The target was a DUF910 family protein from Bacillales, possibly a single domain of it. Its binding site was a mostly helical surface where hydrophobic side chains lay beside charged ones.

Target sequence: MINFYDLQQFLKSFGIIIYMKDRKHTLSMVEYEVRELRRLELISKEDFIRAIAIIKHEVNHELSKG

Starting antibody Fv: VH: QVQLVQSGAEVKKPGASVKVSCKASGYTFTFYLMHWVRQAPGQGLEWMGRIFMGKGIIKYAPRLQDRVTMTRDTSTSTVYMELSSLRSEDTAVYYCARYDLLLSAYYWGQGTTVTVSS VL: DVVMTQSPLSLPVTLGQPASISCKSSQSLLDSNGDTYLHWFQQRPGQSPRRLIYKVSNRDSGVPDRFSGSGSGTDFTLKISRVEAEDVGVYYCMQALRSQTTFGQGTRLEIK

Folding the sequences together gives this model.
Amino acid sequence: MINFYDLQQFLKSFGIIIYMKDRKHTLSMVEYEVRELRRLELISKEDFIRAIAIIKHEVNHELSKG
Amino acid sequence: QVQLVQSGAEVKKPGASVKVSCKASGYTFTFYLMHWVRQAPGQGLEWMGRIFMGKGIIKYAPRLQDRVTMTRDTSTSTVYMELSSLRSEDTAVYYCARYDLLLSAYYWGQGTTVTVSS
Amino acid sequence: DVVMTQSPLSLPVTLGQPASISCKSSQSLLDSNGDTYLHWFQQRPGQSPRRLIYKVSNRDSGVPDRFSGSGSGTDFTLKISRVEAEDVGVYYCMQALRSQTTFGQGTRLEIK
Repeated sequence: MINFYDLQQFLKSFGIIIYMKDRKHTLSMVEYEVRELRRLELISKEDFIRAIAIIKHEVNHELSKG
Repeated sequence: QVQLVQSGAEVKKPGASVKVSCKASGYTFTFYLMHWVRQAPGQGLEWMGRIFMGKGIIKYAPRLQDRVTMTRDTSTSTVYMELSSLRSEDTAVYYCARYDLLLSAYYWGQGTTVTVSS
Repeated sequence: DVVMTQSPLSLPVTLGQPASISCKSSQSLLDSNGDTYLHWFQQRPGQSPRRLIYKVSNRDSGVPDRFSGSGSGTDFTLKISRVEAEDVGVYYCMQALRSQTTFGQGTRLEIK
């Protein structure tokens, strides 16, 4: 799991499909679901760390667009 | 609406096993947990474990982990709970309870009475 | 294991009067996401349990507003402002912070 597309495919394998009107809300919902999967111990700590890193990168990218 | 229909009442001898089924009807995704909770006569609720329908990831109650087995069949939206080496203390109503992770909602089956007597 | 302790275990109440049920957890139920994973269930005589309150204070759909939940960390309370005859039953708190779930012992509410 390297990029946001990979993260979306990972979430889809759990039955999670997140489509929001704008990217900021999409990233917020994706982070919420990833944290819920970890809280309930449905994903590994390694997958959680990778997913959070991807989300943080995407959030920083959106902020740089202005 | 999600409805959970459980298999019928069972009477068992000590030392036997029982397998209770719980089938979800209506519109369902696999992004949910199925919990099993039992209640002995006149007693409170005891959580037995849960299974994630999507990937079959299980957590058992530590007290029961040596005797309980949970399985699922996603094609029929059915979960099974099997309890082995039955004893009279296992006499209880057994409930399945579905937790939808996206909706944050609980749905309960009607309960299955299991009686263990000699 | 997270231990959930309710008090009282038996609660006789005069019809129309308030009722209050305490629940204490052996560990904080607050997650780093800011939510607290304490829920309240009602079991009427002869029925399956039903969730009333989720995440401390949020009423489920169809739950009368005479039911309210409060608390934080390890100390929680369910209140019924005016007890009705239909409120007879057993009330359970439940923690769902991680993969393991635990119930309190239950509080049996009766009309005296």

Antibody residues carry H: for the heavy chain or L: for the light chain, numbered sequentially along each; target residues have no prefix. Initially, the heavy chain covered Ser13, Phe14, Ile16, Leu37, Leu40 and Leu42, while the light chain met Glu36, Arg39 and Glu41.

All structures and binding effects here are a prediction model's plausible estimates, and none was measured. Each design was built on and compared with the best so far, called the baseline.

## Design 1

With H:Lys55→Val + H:Leu102→Gln + L:Asp31→Ile, computed binding went down sharply. H:Lys55 had hydrogen-bonded to Ser13 and rested against Phe14, L:Asp31 had leaned on Arg39, and H:Leu102 had only grazed Glu33. Valine cannot make that side-chain hydrogen bond, but the variant could not be placed reliably, leaving the cause uncertain.

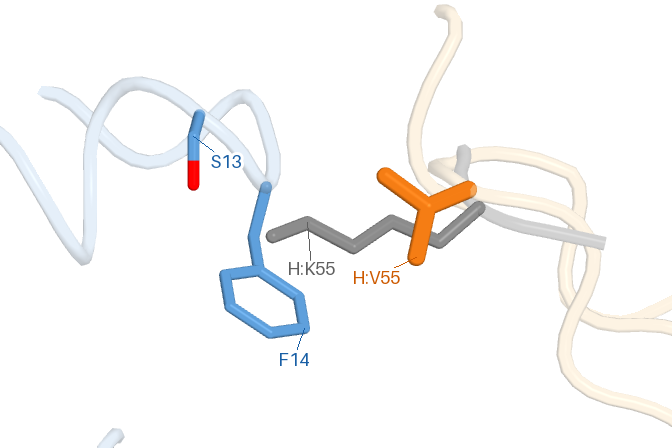
H:Lys55→Val overlaid on the starting pose near Ser13 and Phe14, with the old side chain gray, the new one orange and target residues blue. Dashes in these pictures mark polar contacts in a single prediction; a bond that most other predictions lack is treated as absent in the text.

## Design 2

H:Leu103→Gly + L:Leu97→Val underperformed in silico. Position H:103 had no stable contact either way, and L:97 kept its backbone hydrogen bond to Arg39. The cost may have been indirect: H:Leu101 left Leu40, H:Phe31 traded Ile16 and Leu37 for Gly15, and L:Asp31 approached the similarly negative Glu36.

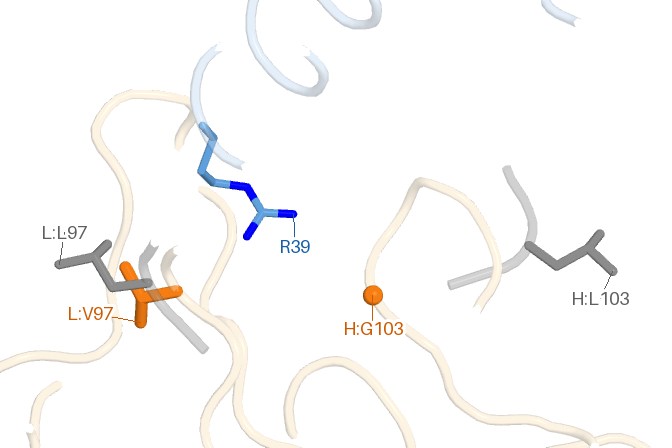
L:Leu97→Val and H:Leu103→Gly, shown with Arg39.

## Design 3

H:Leu101→Trp + L:Tyr37→Asp was expected to be a much weaker binder. The tryptophan lay against Leu37 instead of Leu40, and H:Phe31 lost Ile16 and Leu37. L:Asp37 formed a salt bridge with Arg39 but gave up the tyrosine's hydrogen bond to Glu36. Either the added bulk or the lost bond could have contributed.

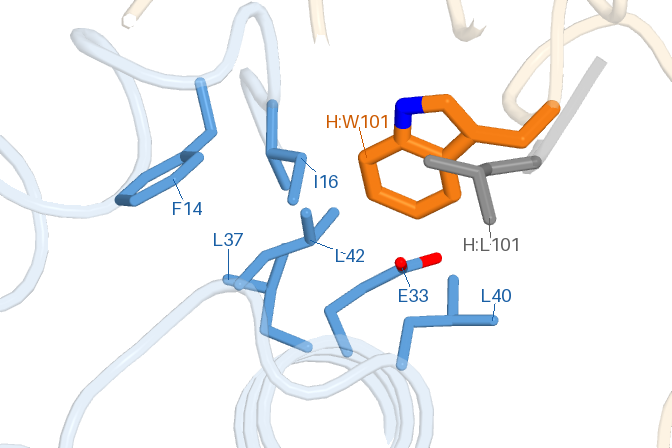
H:Leu101→Trp among Phe14, Ile16, Glu33, Leu37, Leu40 and Leu42.

## Design 4

H:Phe31→Trp + L:Arg98→Tyr lowered computed binding. The larger ring at H:31 sat on Gly15 rather than Ile16 and Leu37, while L:98 remained peripheral. Packing of H:Leu101 on Leu40 and L:Asp31 on Arg39 also disappeared, suggesting a looser fit across both chains.

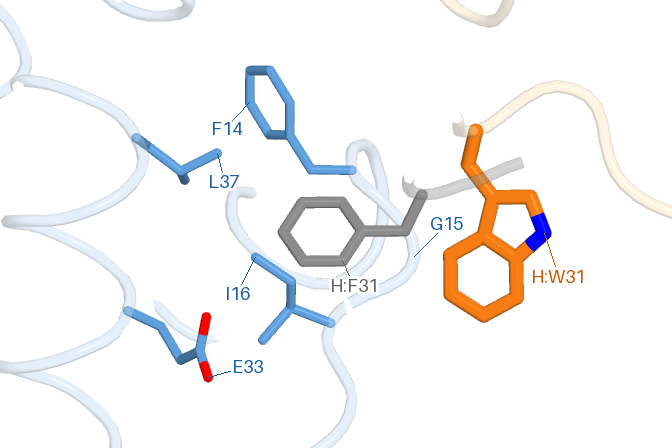
H:Phe31→Trp with Phe14, Gly15, Ile16, Glu33 and Leu37.

## Design 5

H:Met53→Pro + L:Ser99→Ala outperformed the starting antibody in silico and became the baseline. Like the serine, L:Ala99 packed against Glu41 and hydrogen-bonded to it, but now through its backbone. H:Lys59 gained a salt bridge to Glu41, L:Arg98 settled against Arg39, and H:Phe31 shifted from Ile16 and Leu37 to Gly15.

Alanine may have left Glu41 freer to pair with the lysine. Position H:53 made no lasting contact, but proline could have stiffened its loop, so neither mutation could take sole credit.

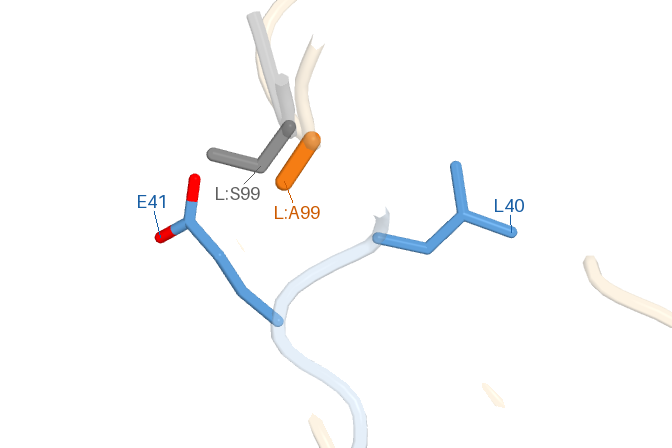
L:Ser99→Ala beside Leu40 and Glu41.

## Design 6

After H:Arg50→Gly + L:Lys55→His + L:Arg98→Leu, computed binding fell far below the new baseline. H:Arg50 had donated a hydrogen bond to the Leu40 backbone, L:Arg98 had contacted Arg39, and L:Lys55 had brushed Tyr32. No dependable pose emerged, so losing the H:Arg50 bond was only a plausible explanation.

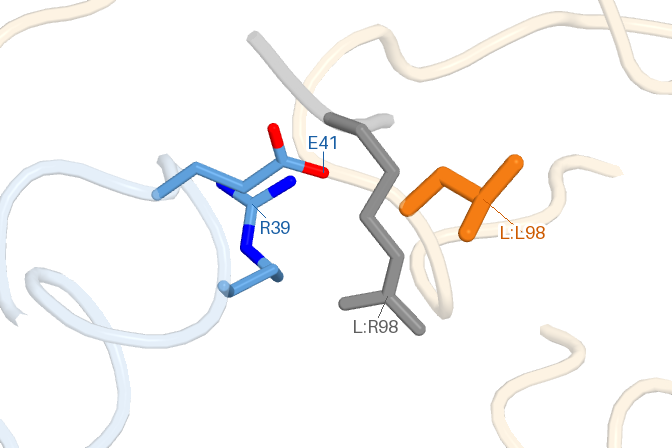
L:Arg98→Leu with Arg39 and Glu41.

## Design 7

H:Gly56→Asp + L:Leu97→Gly + L:Ala99→Ser underperformed heavily in silico. Position H:56 still lacked a steady contact, L:Gly97 kept the backbone bond to Arg39, and L:Ser99 bonded to Glu41. Elsewhere, H:Leu33 lost Leu42, Arg39 lost its hydrogen bond with L:Tyr37 and its packing with L:Arg98, and L:Asp35 neared Glu36. Adding or removing glycine changes backbone freedom, which may have disturbed these loops.

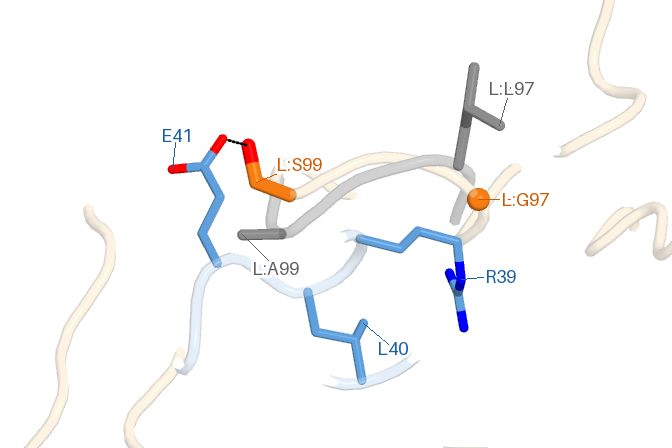
L:Ala99→Ser and L:Leu97→Gly near Arg39, Leu40 and Glu41.

## Design 8

H:Phe52→Leu + L:Arg98→Gln left computed binding about level, and the baseline stayed. Leucine covered Phe14 and Leu42 as phenylalanine had, suggesting that this hydrophobic patch did not require an aromatic partner. L:Gln98 and L:Asp31 no longer packed against Arg39, perhaps offset by L:Asn33 reaching Tyr32 and L:Ala99 reaching Leu40.

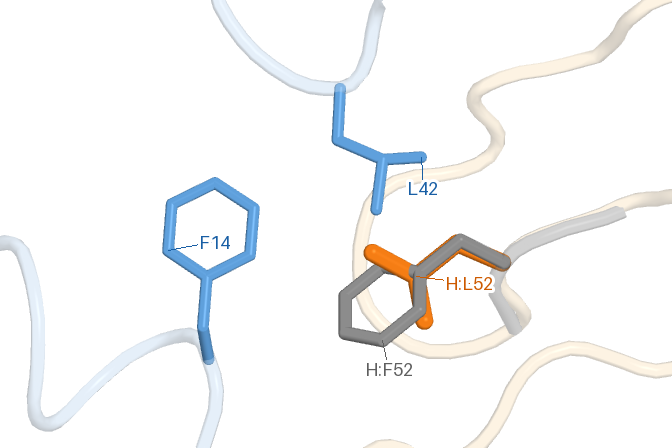
H:Phe52→Leu next to Phe14 and Leu42.

## Design 9

H:Phe31→Tyr + H:Tyr106→Leu + L:Arg98→Gln roughly matched the baseline in silico and was not kept. Tyrosine preserved the ring's contacts with Phe14 and Gly15, and H:106 had no regular partner before or after. L:Gln98 again only skimmed Arg39, so the arginine's packing seemed dispensable.

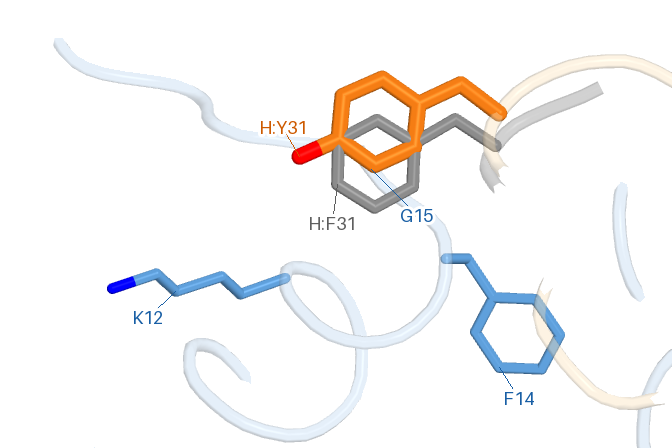
H:Phe31→Tyr with Lys12, Phe14 and Gly15.

## Design 10

H:Lys59→Tyr + L:Asp31→Asn + L:Tyr37→Phe gave a binder expected to be weaker. H:Tyr59 touched Glu41 but could not replace the salt bridge. L:Phe37 still lay against Arg39 but, lacking a hydroxyl, lost the hydrogen bonds to Glu36 and Arg39. L:Asn31 kept only a faint contact with Arg39. The missing polar bonds probably mattered, though their shares could not be separated.

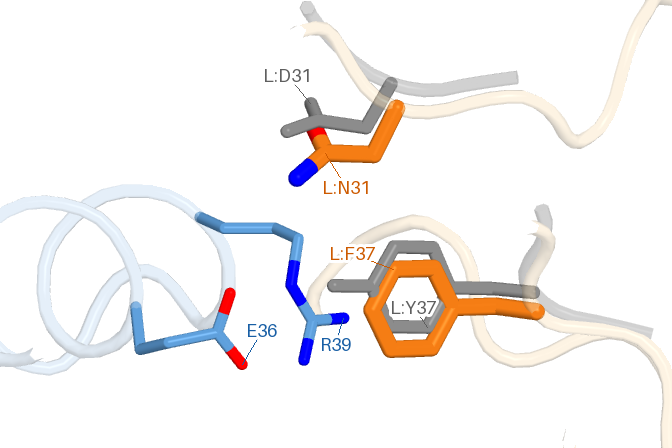
L:Tyr37→Phe and L:Asp31→Asn beside Glu36 and Arg39.

## Design 11

With L:Arg98→Gln + L:Ala99→Ser, computed binding went down. Glutamine lost the Arg39 contact, and serine replaced alanine's backbone bond to Glu41 with a side-chain bond. New contacts from L:Asn33 and L:Asp35 to Tyr32 did not compensate. Because Designs 8 and 9 had tolerated the glutamine, serine was the likelier cause.

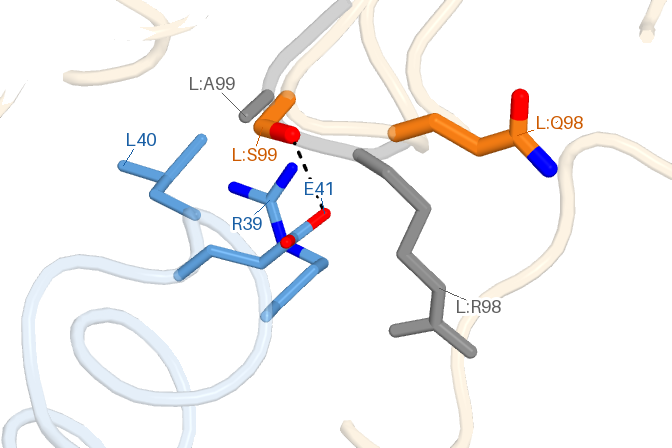
L:Ala99→Ser and L:Arg98→Gln with Arg39, Leu40 and Glu41.

## Design 12

H:Phe52→Leu + H:Gly54→Val + L:Leu97→Val made little difference to computed binding and was set aside. H:Leu52 again covered Phe14 and Leu42, while H:Val54 added only a glancing touch on Ser13. L:Val97 retained the bond to Arg39, as a main-chain interaction can survive a side-chain swap.

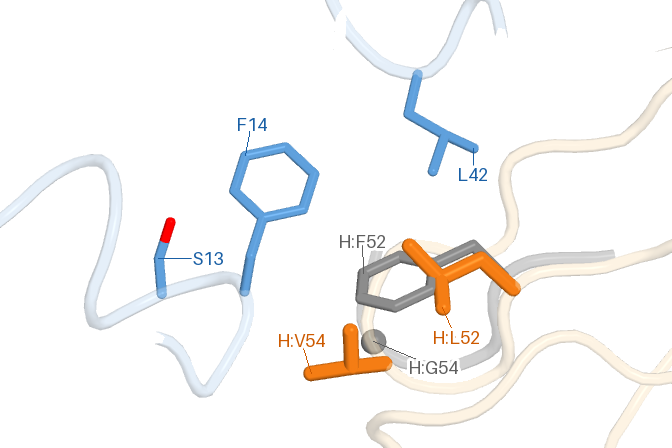
H:Phe52→Leu and H:Gly54→Val near Ser13, Phe14 and Leu42.

## Design 13

For H:Leu102→Asn + L:Asn33→His + L:Tyr37→Asp, expected binding was essentially unchanged, so the baseline held. L:Asp37 exchanged the tyrosine's hydrogen bonds and packing for a salt bridge to Arg39. L:His33 kept the asparagine's bond to Glu36 and added packing against Tyr32, Arg35 and Glu36, while H:102 stayed marginal. The histidine may have offset the loss of tyrosine. The same aspartate had appeared in Design 3, a reminder that a poor combination does not condemn every mutation in it.

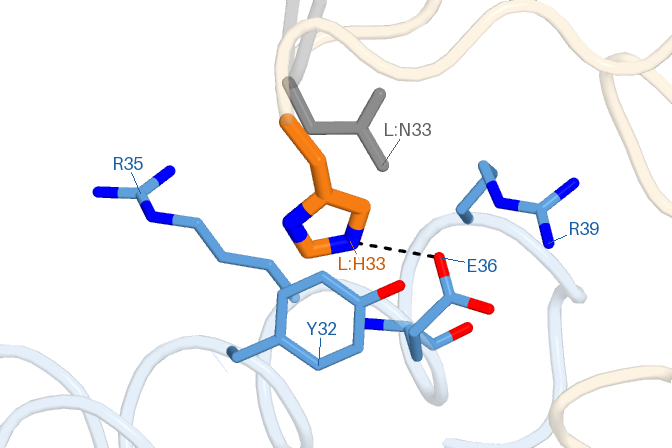
L:Asn33→His among Tyr32, Arg35, Glu36 and Arg39.

## Design 14

H:Leu33→Val + L:Tyr37→Arg + L:Lys55→Leu sent computed binding steeply down. H:Val33 still reached Leu42, and L:55 lost only a faint touch on Tyr32. In place of the tyrosine's hydrogen bonds, L:Arg37 formed a salt bridge with Glu36 but put a positive charge beside Arg39. That repulsion may have outweighed the attraction.

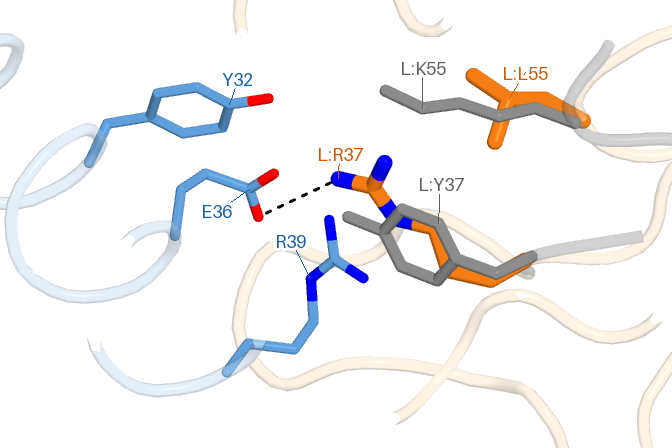
L:Tyr37→Arg and L:Lys55→Leu with Tyr32, Glu36 and Arg39.

## Design 15

H:Phe52→Leu + H:Leu103→Gly + L:Asp31→Ser was expected to be a stronger binder and became the baseline. H:Leu52 held Phe14 and Leu42, H:103 still had no steady contact, and L:Ser31 only brushed Glu36 and Arg39, where aspartate had packed against Arg39. L:Arg98 also released Arg39, but new packing joined H:Lys59 to Glu41, L:Asn33 to Tyr32 and L:Ala99 to Leu40.

A small, uncharged residue near Glu36 may have helped. However, Designs 1 and 10 had also removed that charge and lost ground alongside other mutations, and no design isolated the serine.

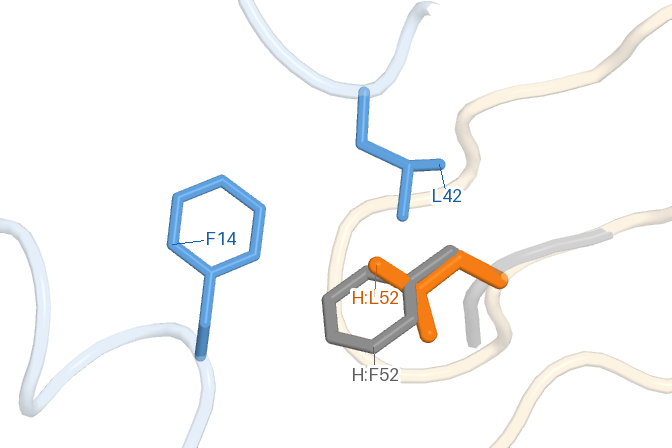
H:Phe52→Leu against Phe14 and Leu42.

## What the predictions favor

Design 15 was the best overall, with computed binding far above the start. It carried H:Met53→Pro + L:Ser99→Ala from Design 5, together with H:Phe52→Leu + H:Leu103→Gly + L:Asp31→Ser.

Final sequence: VH: QVQLVQSGAEVKKPGASVKVSCKASGYTFTFYLMHWVRQAPGQGLEWMGRILPGKGIIKYAPRLQDRVTMTRDTSTSTVYMELSSLRSEDTAVYYCARYDLLGSAYYWGQGTTVTVSS VL: DVVMTQSPLSLPVTLGQPASISCKSSQSLLSSNGDTYLHWFQQRPGQSPRRLIYKVSNRDSGVPDRFSGSGSGTDFTLKISRVEAEDVGVYYCMQALRAQTTFGQGTRLEIK

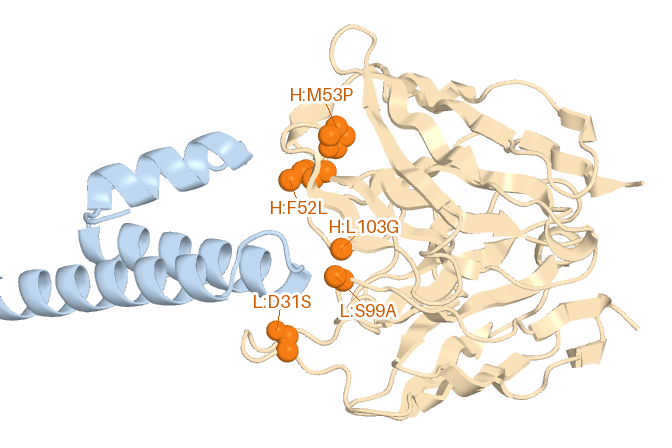
The final complex, with the target pale blue, the antibody pale orange and side chains that differ from the start as orange spheres.

The predictions favored hydrophobic cover for Phe14, Gly15 and Leu42: phenylalanine or tyrosine at H:31, leucine or phenylalanine at H:52, and the aliphatic H:Leu33 and H:Ile57. Around that patch, they favored long basic side chains, with H:Lys55 bonding to Ser13, H:Arg50 to the Leu40 backbone and H:Lys59 to Glu41.

On the light chain, they favored neutral hydrogen-bonding groups: L:Tyr37 serving both Glu36 and Arg39, and asparagine or histidine at L:33 meeting Glu36. The backbones of L:Ala96 and L:Leu97 held Arg39, while alanine at L:99 and, less certainly, serine at L:31 suited their surroundings.

Since mutations always came in groups, the warnings are tentative. The predictions argued against stripping those basic side chains, placing tryptophan at H:31 or H:101, restoring serine at L:99, or putting a positive charge at L:37 beside Arg39.